The target is a polymerase nucleotidyl transferase domain-containing protein from unclassified Bacteroidota.

Target sequence: MISQSQINDVISKIVTYYKPEKILLFGSYANGTATEDSDLDLLVVKNSDLPRYKRALELRRYLRPFKFLFPIDLLVFTNEELVNQSTSSFSFANDVLSTCKIVYEKK

Starting nanobody, numbered sequentially along the chain: QVQLVESGGGLVQAGGSLRLSCAASGFTFSPLYDAWYRQAPGKEREWVAAIAWDGSYAKYADSVKGRFTISRDNAKNTVYLQMNSLKPEDTAVYYCYVLHSREYWGQGTQVTVSA

The two are predicted to dock like this:
Amino acid sequence: MISQSQINDVISKIVTYYKPEKILLFGSYANGTATEDSDLDLLVVKNSDLPRYKRALELRRYLRPFKFLFPIDLLVFTNEELVNQSTSSFSFANDVLSTCKIVYEKK
Amino acid sequence: QVQLVESGGGLVQAGGSLRLSCAASGFTFSPLYDAWYRQAPGKEREWVAAIAWDGSYAKYADSVKGRFTISRDNAKNTVYLQMNSLKPEDTAVYYCYVLHSREYWGQGTQVTVSA
Repeated sequence: MISQSQINDVISKIVTYYKPEKILLFGSYANGTATEDSDLDLLVVKNSDLPRYKRALELRRYLRPFKFLFPIDLLVFTNEELVNQSTSSFSFANDVLSTCKIVYEKK
Repeated sequence: QVQLVESGGGLVQAGGSLRLSCAASGFTFSPLYDAWYRQAPGKEREWVAAIAWDGSYAKYADSVKGRFTISRDNAKNTVYLQMNSLKPEDTAVYYCYVLHSREYWGQGTQVTVSA
């Protein structure tokens, strides 16, 4: 399983090189159901003019040199996209957001 | 301990105004967003408005657009709903909602708009 030290290292690298507004842990590592096969699921909040898929690609590119030996699922949302999730009680993204842990906030 | 304290409801004539407040305490980090919902008698709860934690973006239901304004005072950790040009169909219990690490709901405050 992925350790808390490994999770903190990923968060630190994202903070240093991507400079996000917030980072949230979601999925099995957030709700305590992680197994040996579980991915690390992170949602990163950063305002950007890029489309969402390009934001995720950019972040993956910044993390690639660190050669993490475990799978990391990355989503990058803007504040506008988060607010837009509020209009649907049943969206998958809204379910994820309601069961996450905030692990970083820019000061 | 997380607390949401709503205030500002009451009885008002059609065309009048009310300002709802929701003061939040007990959070370590800022929320992801704040929202207001409402529920009229015999109807399902409906989304009214939402705002990003930093105030950078707000969105409104079509039925209130142009009449209601959501805002946030981060120094007080309080979200507001300014309701202008009120109509009888705005009569409902209004609920504060905060998305943080989970959903938090206020107890609700009654707004009644008489003809």

All structures and binding changes described here are computational predictions, not experimental observations.

## Mutant 1: positions 29, 31 and 57

With Phe29Ile/Pro31Ser in CDR1 and Tyr57Leu in CDR2, computed binding goes down, so the starting design remains the baseline. Ile29 still lies against the target's Ile102 and Glu105, Ser31 stays peripheral, and Leu57 still meets target Glu80 and Val83. Nearby, binder Asp54 loses its hydrogen bond to target Asn79, while binder Lys59 trades target Thr87 for Val83 and a salt bridge with Glu80. The smaller side chains may fit less fully, but these mixed shifts single out no cause.

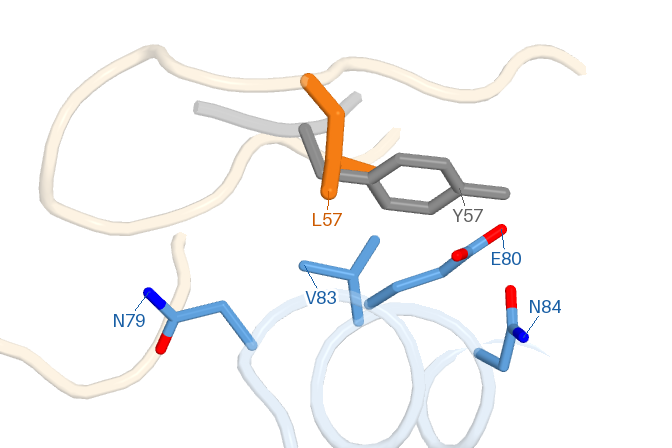
Tyr57Leu beside target Glu80, Val83 and Asn84, with the old side chain gray, the new one orange and target residues blue. The close-ups each come from a single predicted structure, whose polar contacts are dashed; the text goes by what most predictions agree on, which may be fewer bonds.

## Mutant 2: positions 32 and 54

Leu32Lys/Asp54Gln sends computed binding sharply down, and the model cannot place the nanobody reliably. In the baseline, Leu32 rests against the target's Lys22, Leu24 and Leu97, and Asp54 hydrogen bonds to target Asn79. A lysine would bring positive charge into a largely nonpolar patch beside another lysine. That is a plausible cost, though it cannot be separated from replacing Asp54.

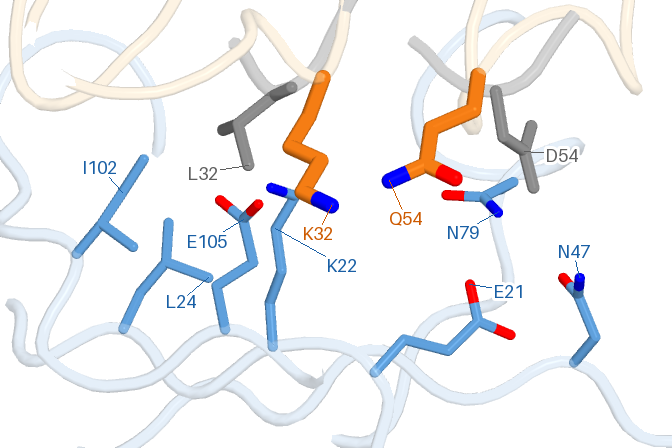
Leu32Lys/Asp54Gln laid onto the baseline pose, near target Glu21, Lys22, Leu24 and Asn79.

## Mutant 3: positions 57 and 59

Computed binding falls with Tyr57Leu/Lys59Asn, both in CDR2. Leu57 keeps the target's Glu80 but gives up Val83. Asn59 preserves the hydrogen bond to target Asn84 and leans on Val83 instead of Thr87. The shorter pair may cover this helix less well, and neither change is kept.

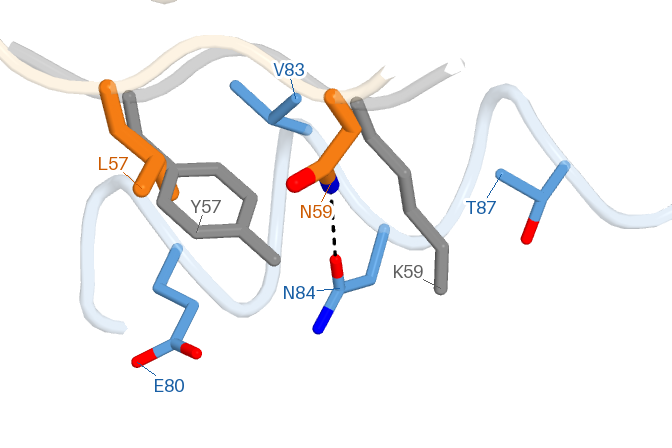
Tyr57Leu/Lys59Asn with target Glu80, Val83, Asn84 and Thr87.

## Mutant 4: positions 50 and 52

Ala50Val/Ala52Pro, also in CDR2, brings a large drop in computed binding. Both new side chains press on the target's Val83, and binder Lys59 gains contacts too. However, binder Tyr33 loses target Leu82 and Val83, and framework Trp47 loses its hydrogen bond to target Ser86. The added bulk seems to displace more useful interactions than it creates.

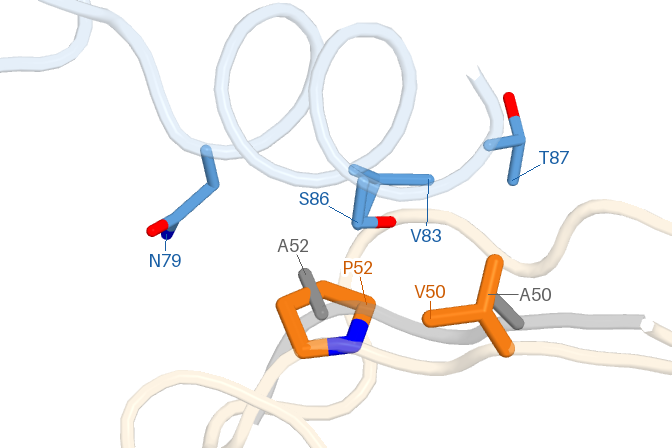
Ala50Val/Ala52Pro near target Asn79, Val83 and Ser86.

## Mutant 5: positions 51 and 101

For Ile51Thr in CDR2 with Ser101Trp in CDR3, computed binding goes down. Position 51 only grazes the target's Val83, before and after. Trp101 skims target residues Leu97 through Lys101 without settling against any, so its large ring adds little. The contacts do not explain the decline.

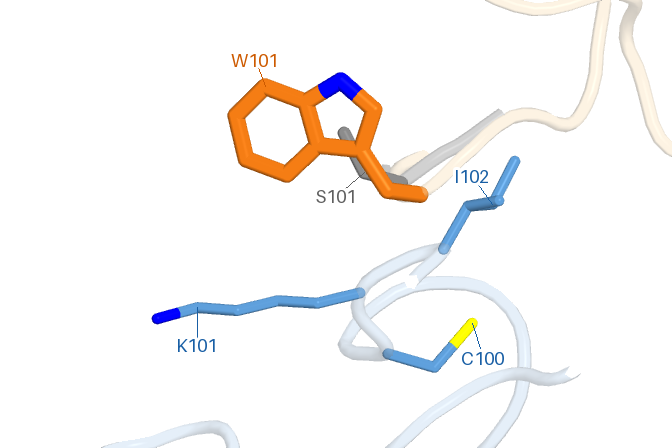
Ser101Trp beside target Cys100, Lys101 and Ile102.

## Mutant 6: positions 57 and 103

Tyr57Phe/Glu103Lys leaves computed binding essentially unchanged, and the baseline stays. Phe57 covers the target's Glu80 and Val83 as tyrosine did, suggesting that the hydroxyl is dispensable. Lys103 in CDR3 remains at the fringe, near target Asn94 and Ser98. A new backbone hydrogen bond between binder Ser101 and target Cys100 brings no net benefit in this combination.

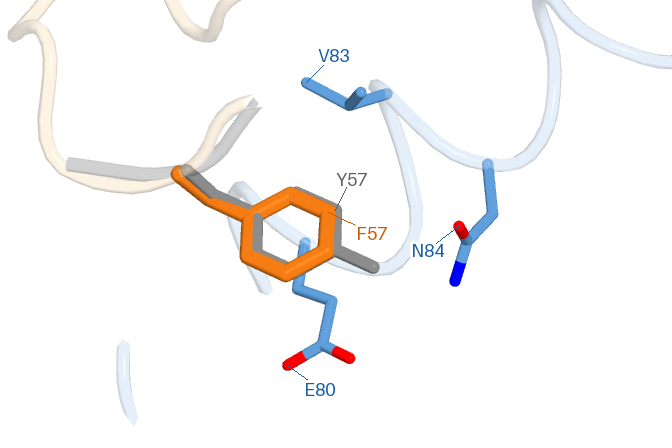
Tyr57Phe with target Glu80, Val83 and Asn84.

## Mutant 7: positions 29, 32 and 33

The CDR1 combination Phe29Ser/Leu32Phe/Tyr33Thr lowers computed binding. Ser29 hardly reaches the target's Ile102 and Glu105, which the ring had covered. Phe32 exchanges target Leu97 for Leu82, Cys100 and Ile102. Thr33 forms a hydrogen bond to target Ser86, but binder Trp47 loses both its bond and its packing there. The new contacts apparently fail to repay what the aromatic residues provided.

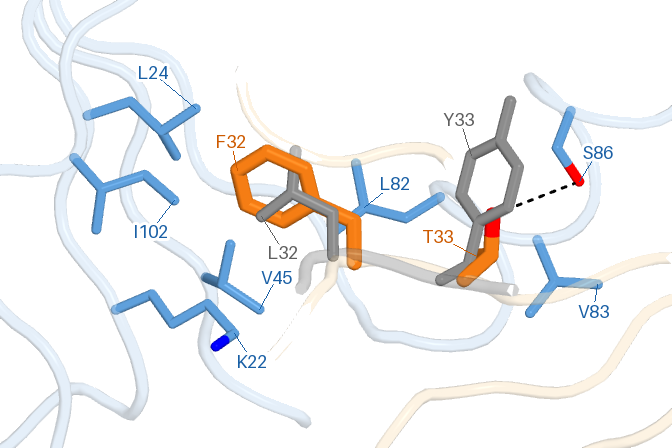
Leu32Phe/Tyr33Thr among target Lys22, Leu24, Leu82, Val83, Ser86 and Ile102.

## Mutant 8: positions 33 and 100

Computed binding goes down with Tyr33His/His100Leu. Leu100 in CDR3 meets the target's Ile102 just as histidine did. His33 lets go of target Leu82 and hydrogen bonds to Ser86, and again binder Trp47 loses its hold on that serine. Binder Ser30 also loses a backbone hydrogen bond to target Lys22, despite some gains in CDR2. Together with the previous mutant, this suggests that Tyr33 helps keep Trp47 seated.

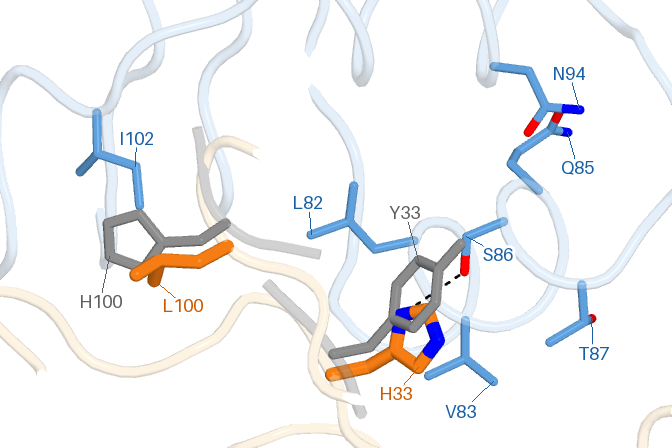
Tyr33His/His100Leu with target Leu82, Val83, Ser86 and Ile102.

## Mutant 9: positions 31 and 32

With Pro31Leu/Leu32Val, computed binding drops steeply and no dependable binding arrangement emerges. Pro31 only brushed the target's Lys22, but its rigid ring may shape CDR1. Valine is shorter than leucine and may fit poorly against target Leu24 and Leu97. Either change could be responsible.

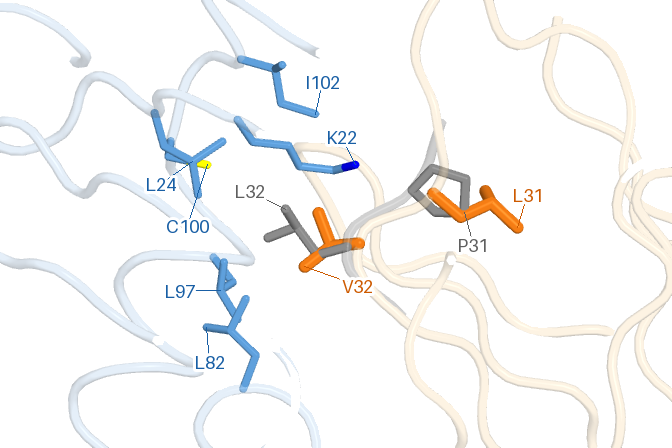
Pro31Leu/Leu32Val near target Lys22, Leu24 and Leu97.

## Mutant 10: positions 101 and 102

Ser101Glu/Arg102Ser in CDR3 raises computed binding, and this mutant becomes the baseline. Where Ser101 made only glancing contact, Glu101 lies along the target's Cys100, Lys101 and Ile102 and hydrogen bonds to the backbone of Ile102. Glutamate has both the reach and the acceptor oxygens to engage this strand. Binder position 102 stays marginal beside target Ser98, so Glu101 is the likelier contributor, although it is not tested alone.

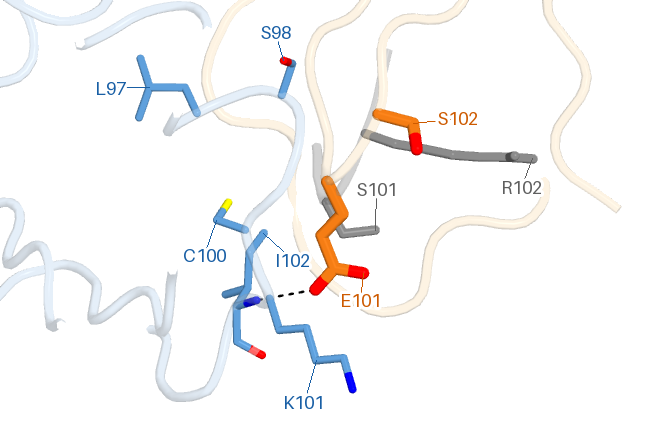
Ser101Glu/Arg102Ser with target Ser98, Cys100, Lys101 and Ile102.

## Mutant 11: positions 99 and 103

Computed binding goes up with Leu99Lys/Glu103Asn, and both changes join the baseline. Lys99 keeps leucine's contact with the target's Leu97 and adds a hydrogen bond to its backbone, a job that suits a long carbon chain ending in a donor. Asn103 gives up packing against target Ser98 and bonds to the backbone of Asn94. Binder Tyr97 now also bonds to target Asn94, binder Glu101 pairs backbone to backbone with target Cys100, and binder Leu32 shifts from target Leu97 to Leu82. The gain probably reflects this wider polar network.

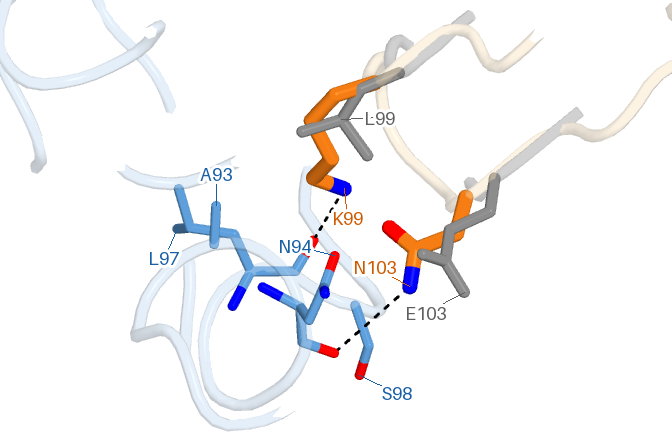
Leu99Lys/Glu103Asn with target Ala93, Asn94, Leu97 and Ser98.

## Mutant 12: positions 102 and 103

Ser102Thr/Asn103Asp takes computed binding down from the new baseline. Neither residue holds a lasting contact with the target. Aspartate lacks asparagine's amide donor, which could explain the lost bond to the backbone of target Asn94. The hydrogen bonds from binder Tyr97 to target Asn94 and from binder Trp53 to target Asn79 disappear as well.

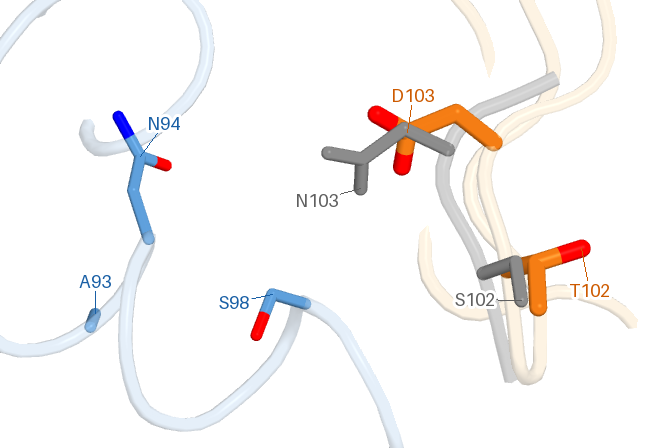
Ser102Thr/Asn103Asp near target Ala93, Asn94 and Ser98.

## Mutant 13: positions 53, 54 and 103

Under Trp53Tyr/Asp54Ala/Asn103Trp, computed binding declines. Tyr53 drifts off the target's Lys22 and Asn79. Ala54 removes an unfavorable pairing of negative charges with target Glu21, but also a hydrogen bond to Asn79. Trp103 rests on target Ser98 instead of bonding to Asn94, and binder Tyr97 loses Asn94 too. Relieving the repulsion apparently does not offset these losses.

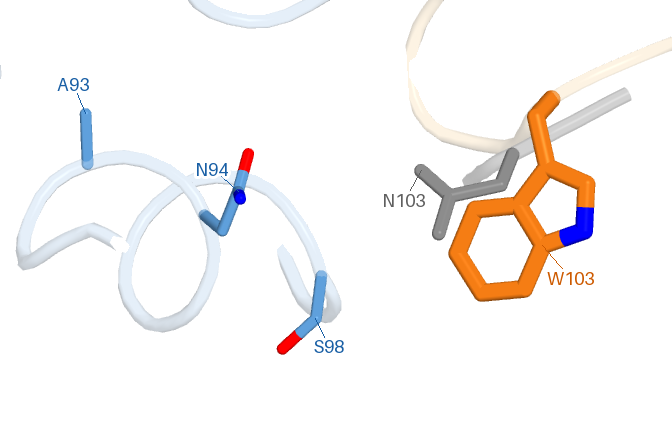
Asn103Trp beside target Ala93, Asn94 and Ser98.

## Mutant 14: positions 54 and 57

Asp54His/Tyr57Thr moves computed binding down. His54 likewise ends the repulsion with the target's Glu21 at the price of the bond to Asn79. Thr57 reaches target Glu80 but not Val83. Binder Lys59 shifts from target Thr87 toward Val83 and Asn84, and binder Asn103 loses its bond to target Asn94. The result fits a preference for aspartate at 54 and a large ring at 57, without separating the two.

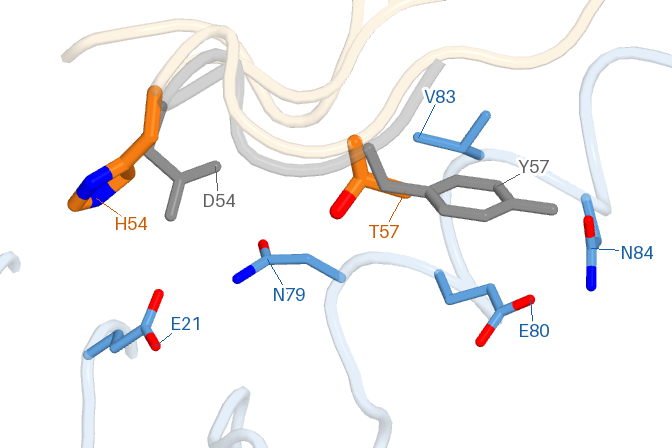
Asp54His/Tyr57Thr with target Glu21, Asn79, Glu80 and Val83.

## Mutant 15: positions 29, 34 and 100

With Phe29Tyr/Asp34Glu/His100Ser, computed binding rises, and all three changes are carried forward. Tyr29 covers the target's Ile102 and Glu105 as phenylalanine did, and position 34 has no persistent target contact in either form. Ser100 largely withdraws from target Ile102, while binder Trp53 loses target Lys22 and Asn79. The contacts do not account for this improvement, and no single change can take the credit.

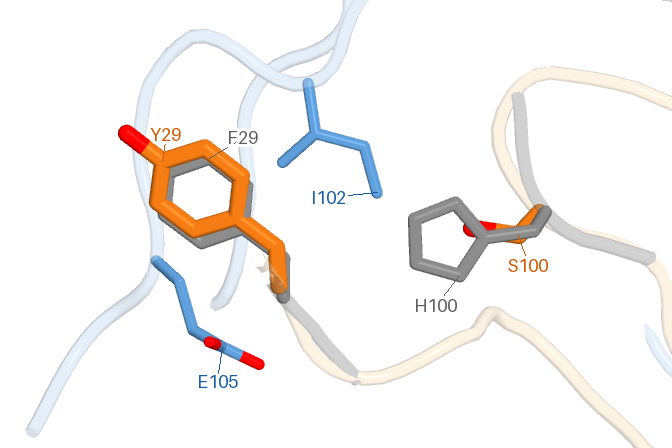
Phe29Tyr/His100Ser beside target Ile102 and Glu105.

## Mutant 16: positions 29 and 99

Computed binding falls a long way with Tyr29His/Lys99Leu, so the baseline stands. His29 keeps the same target partners, though neighboring Ser30 loses its backbone bond to target Lys22. Leu99 still touches target Leu97 but cannot donate a side-chain hydrogen bond to its backbone. The bonds from binder Tyr97 to target Asn94 and from binder Glu101 to target Cys100 also vanish. Both appeared when Lys99 was introduced, which suggests that the lysine helps organize CDR3.

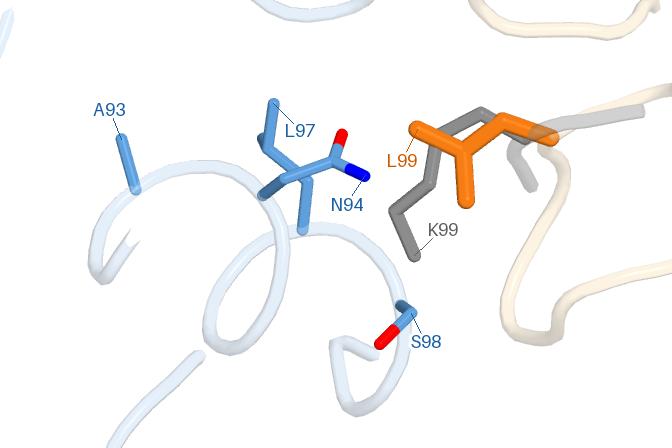
Lys99Leu with target Ala93, Asn94, Leu97 and Ser98.

## Mutant 17: positions 57 and 101

Tyr57His/Glu101Leu sends computed binding far down. His57 loses the target's Val83. Leu101 still lies against target Cys100 and Ile102, but hydrogen bonds to neither and leaves Lys101. Binder Tyr97 and Lys99 lose their hydrogen bonds too, and binder Leu32 slips from target Leu24 to Leu97. Nonpolar contact alone seems a poor substitute for glutamate, although His57 may share the cost.

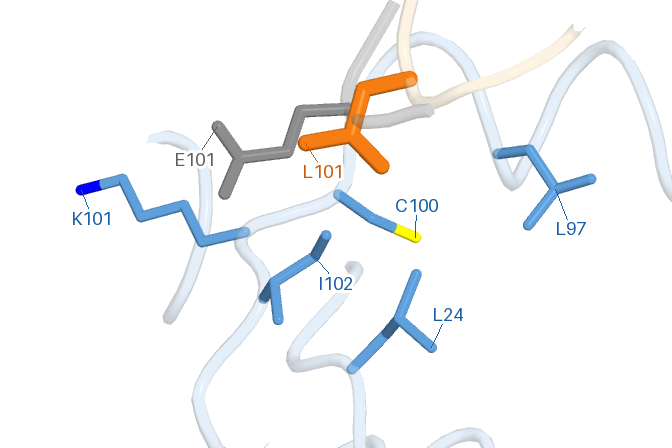
Glu101Leu with target Cys100, Lys101 and Ile102.

## What this target wants from a binder

The best design is mutant 15, which carries Phe29Tyr/Asp34Glu/Leu99Lys/His100Ser/Ser101Glu/Arg102Ser/Glu103Asn. Its computed binding is far above that of the starting nanobody, and its interface is modelled with confidence.

Final sequence: QVQLVESGGGLVQAGGSLRLSCAASGFTYSPLYEAWYRQAPGKEREWVAAIAWDGSYAKYADSVKGRFTISRDNAKNTVYLQMNSLKPEDTAVYYCYVKSESNYWGQGTQVTVSA

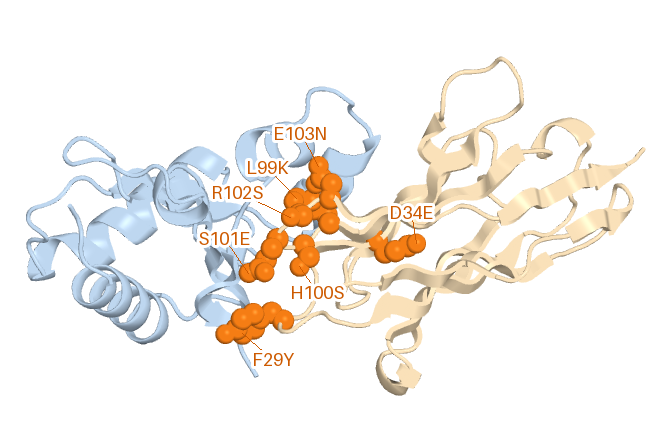
The final complex, with the target pale blue, the binder pale orange and side chains that differ from the start as orange spheres.

In CDR1, the predictions favor a large aromatic residue at 29 over the target's Ile102 and Glu105, with Ser30 hydrogen bonding to target Lys22 and Glu105. Leucine suits position 32, between target Lys22, Leu24 and Leu82.

Along the target's stretch from Asn79 to Thr87, they favor keeping Tyr33, Tyr37 and Trp47 around target Ser86, small residues at 50 and 52, and tyrosine or phenylalanine at 57. Asp54 and Lys59 supply hydrogen bonds to target Asn79 and Asn84.

In CDR3, they favor long polar side chains that both pack and reach the target's backbone: Lys99 at target Leu97 and Glu101 at target Cys100 through Ile102, supported by Tyr97 at target Asn94. Asparagine is a reasonable choice at 103, though its hydrogen bond does not persist in the final model.

The predictions argue against crowding target Val83, shrinking the aromatic residues at 29, 33 and 57, disturbing Pro31 and Leu32, or putting leucine at 99 or 101. Removing the charge of Asp54 never pays off in these mutants, each of which gives up more than the repulsion. Because every mutant combines changes, these preferences for individual positions remain inferences.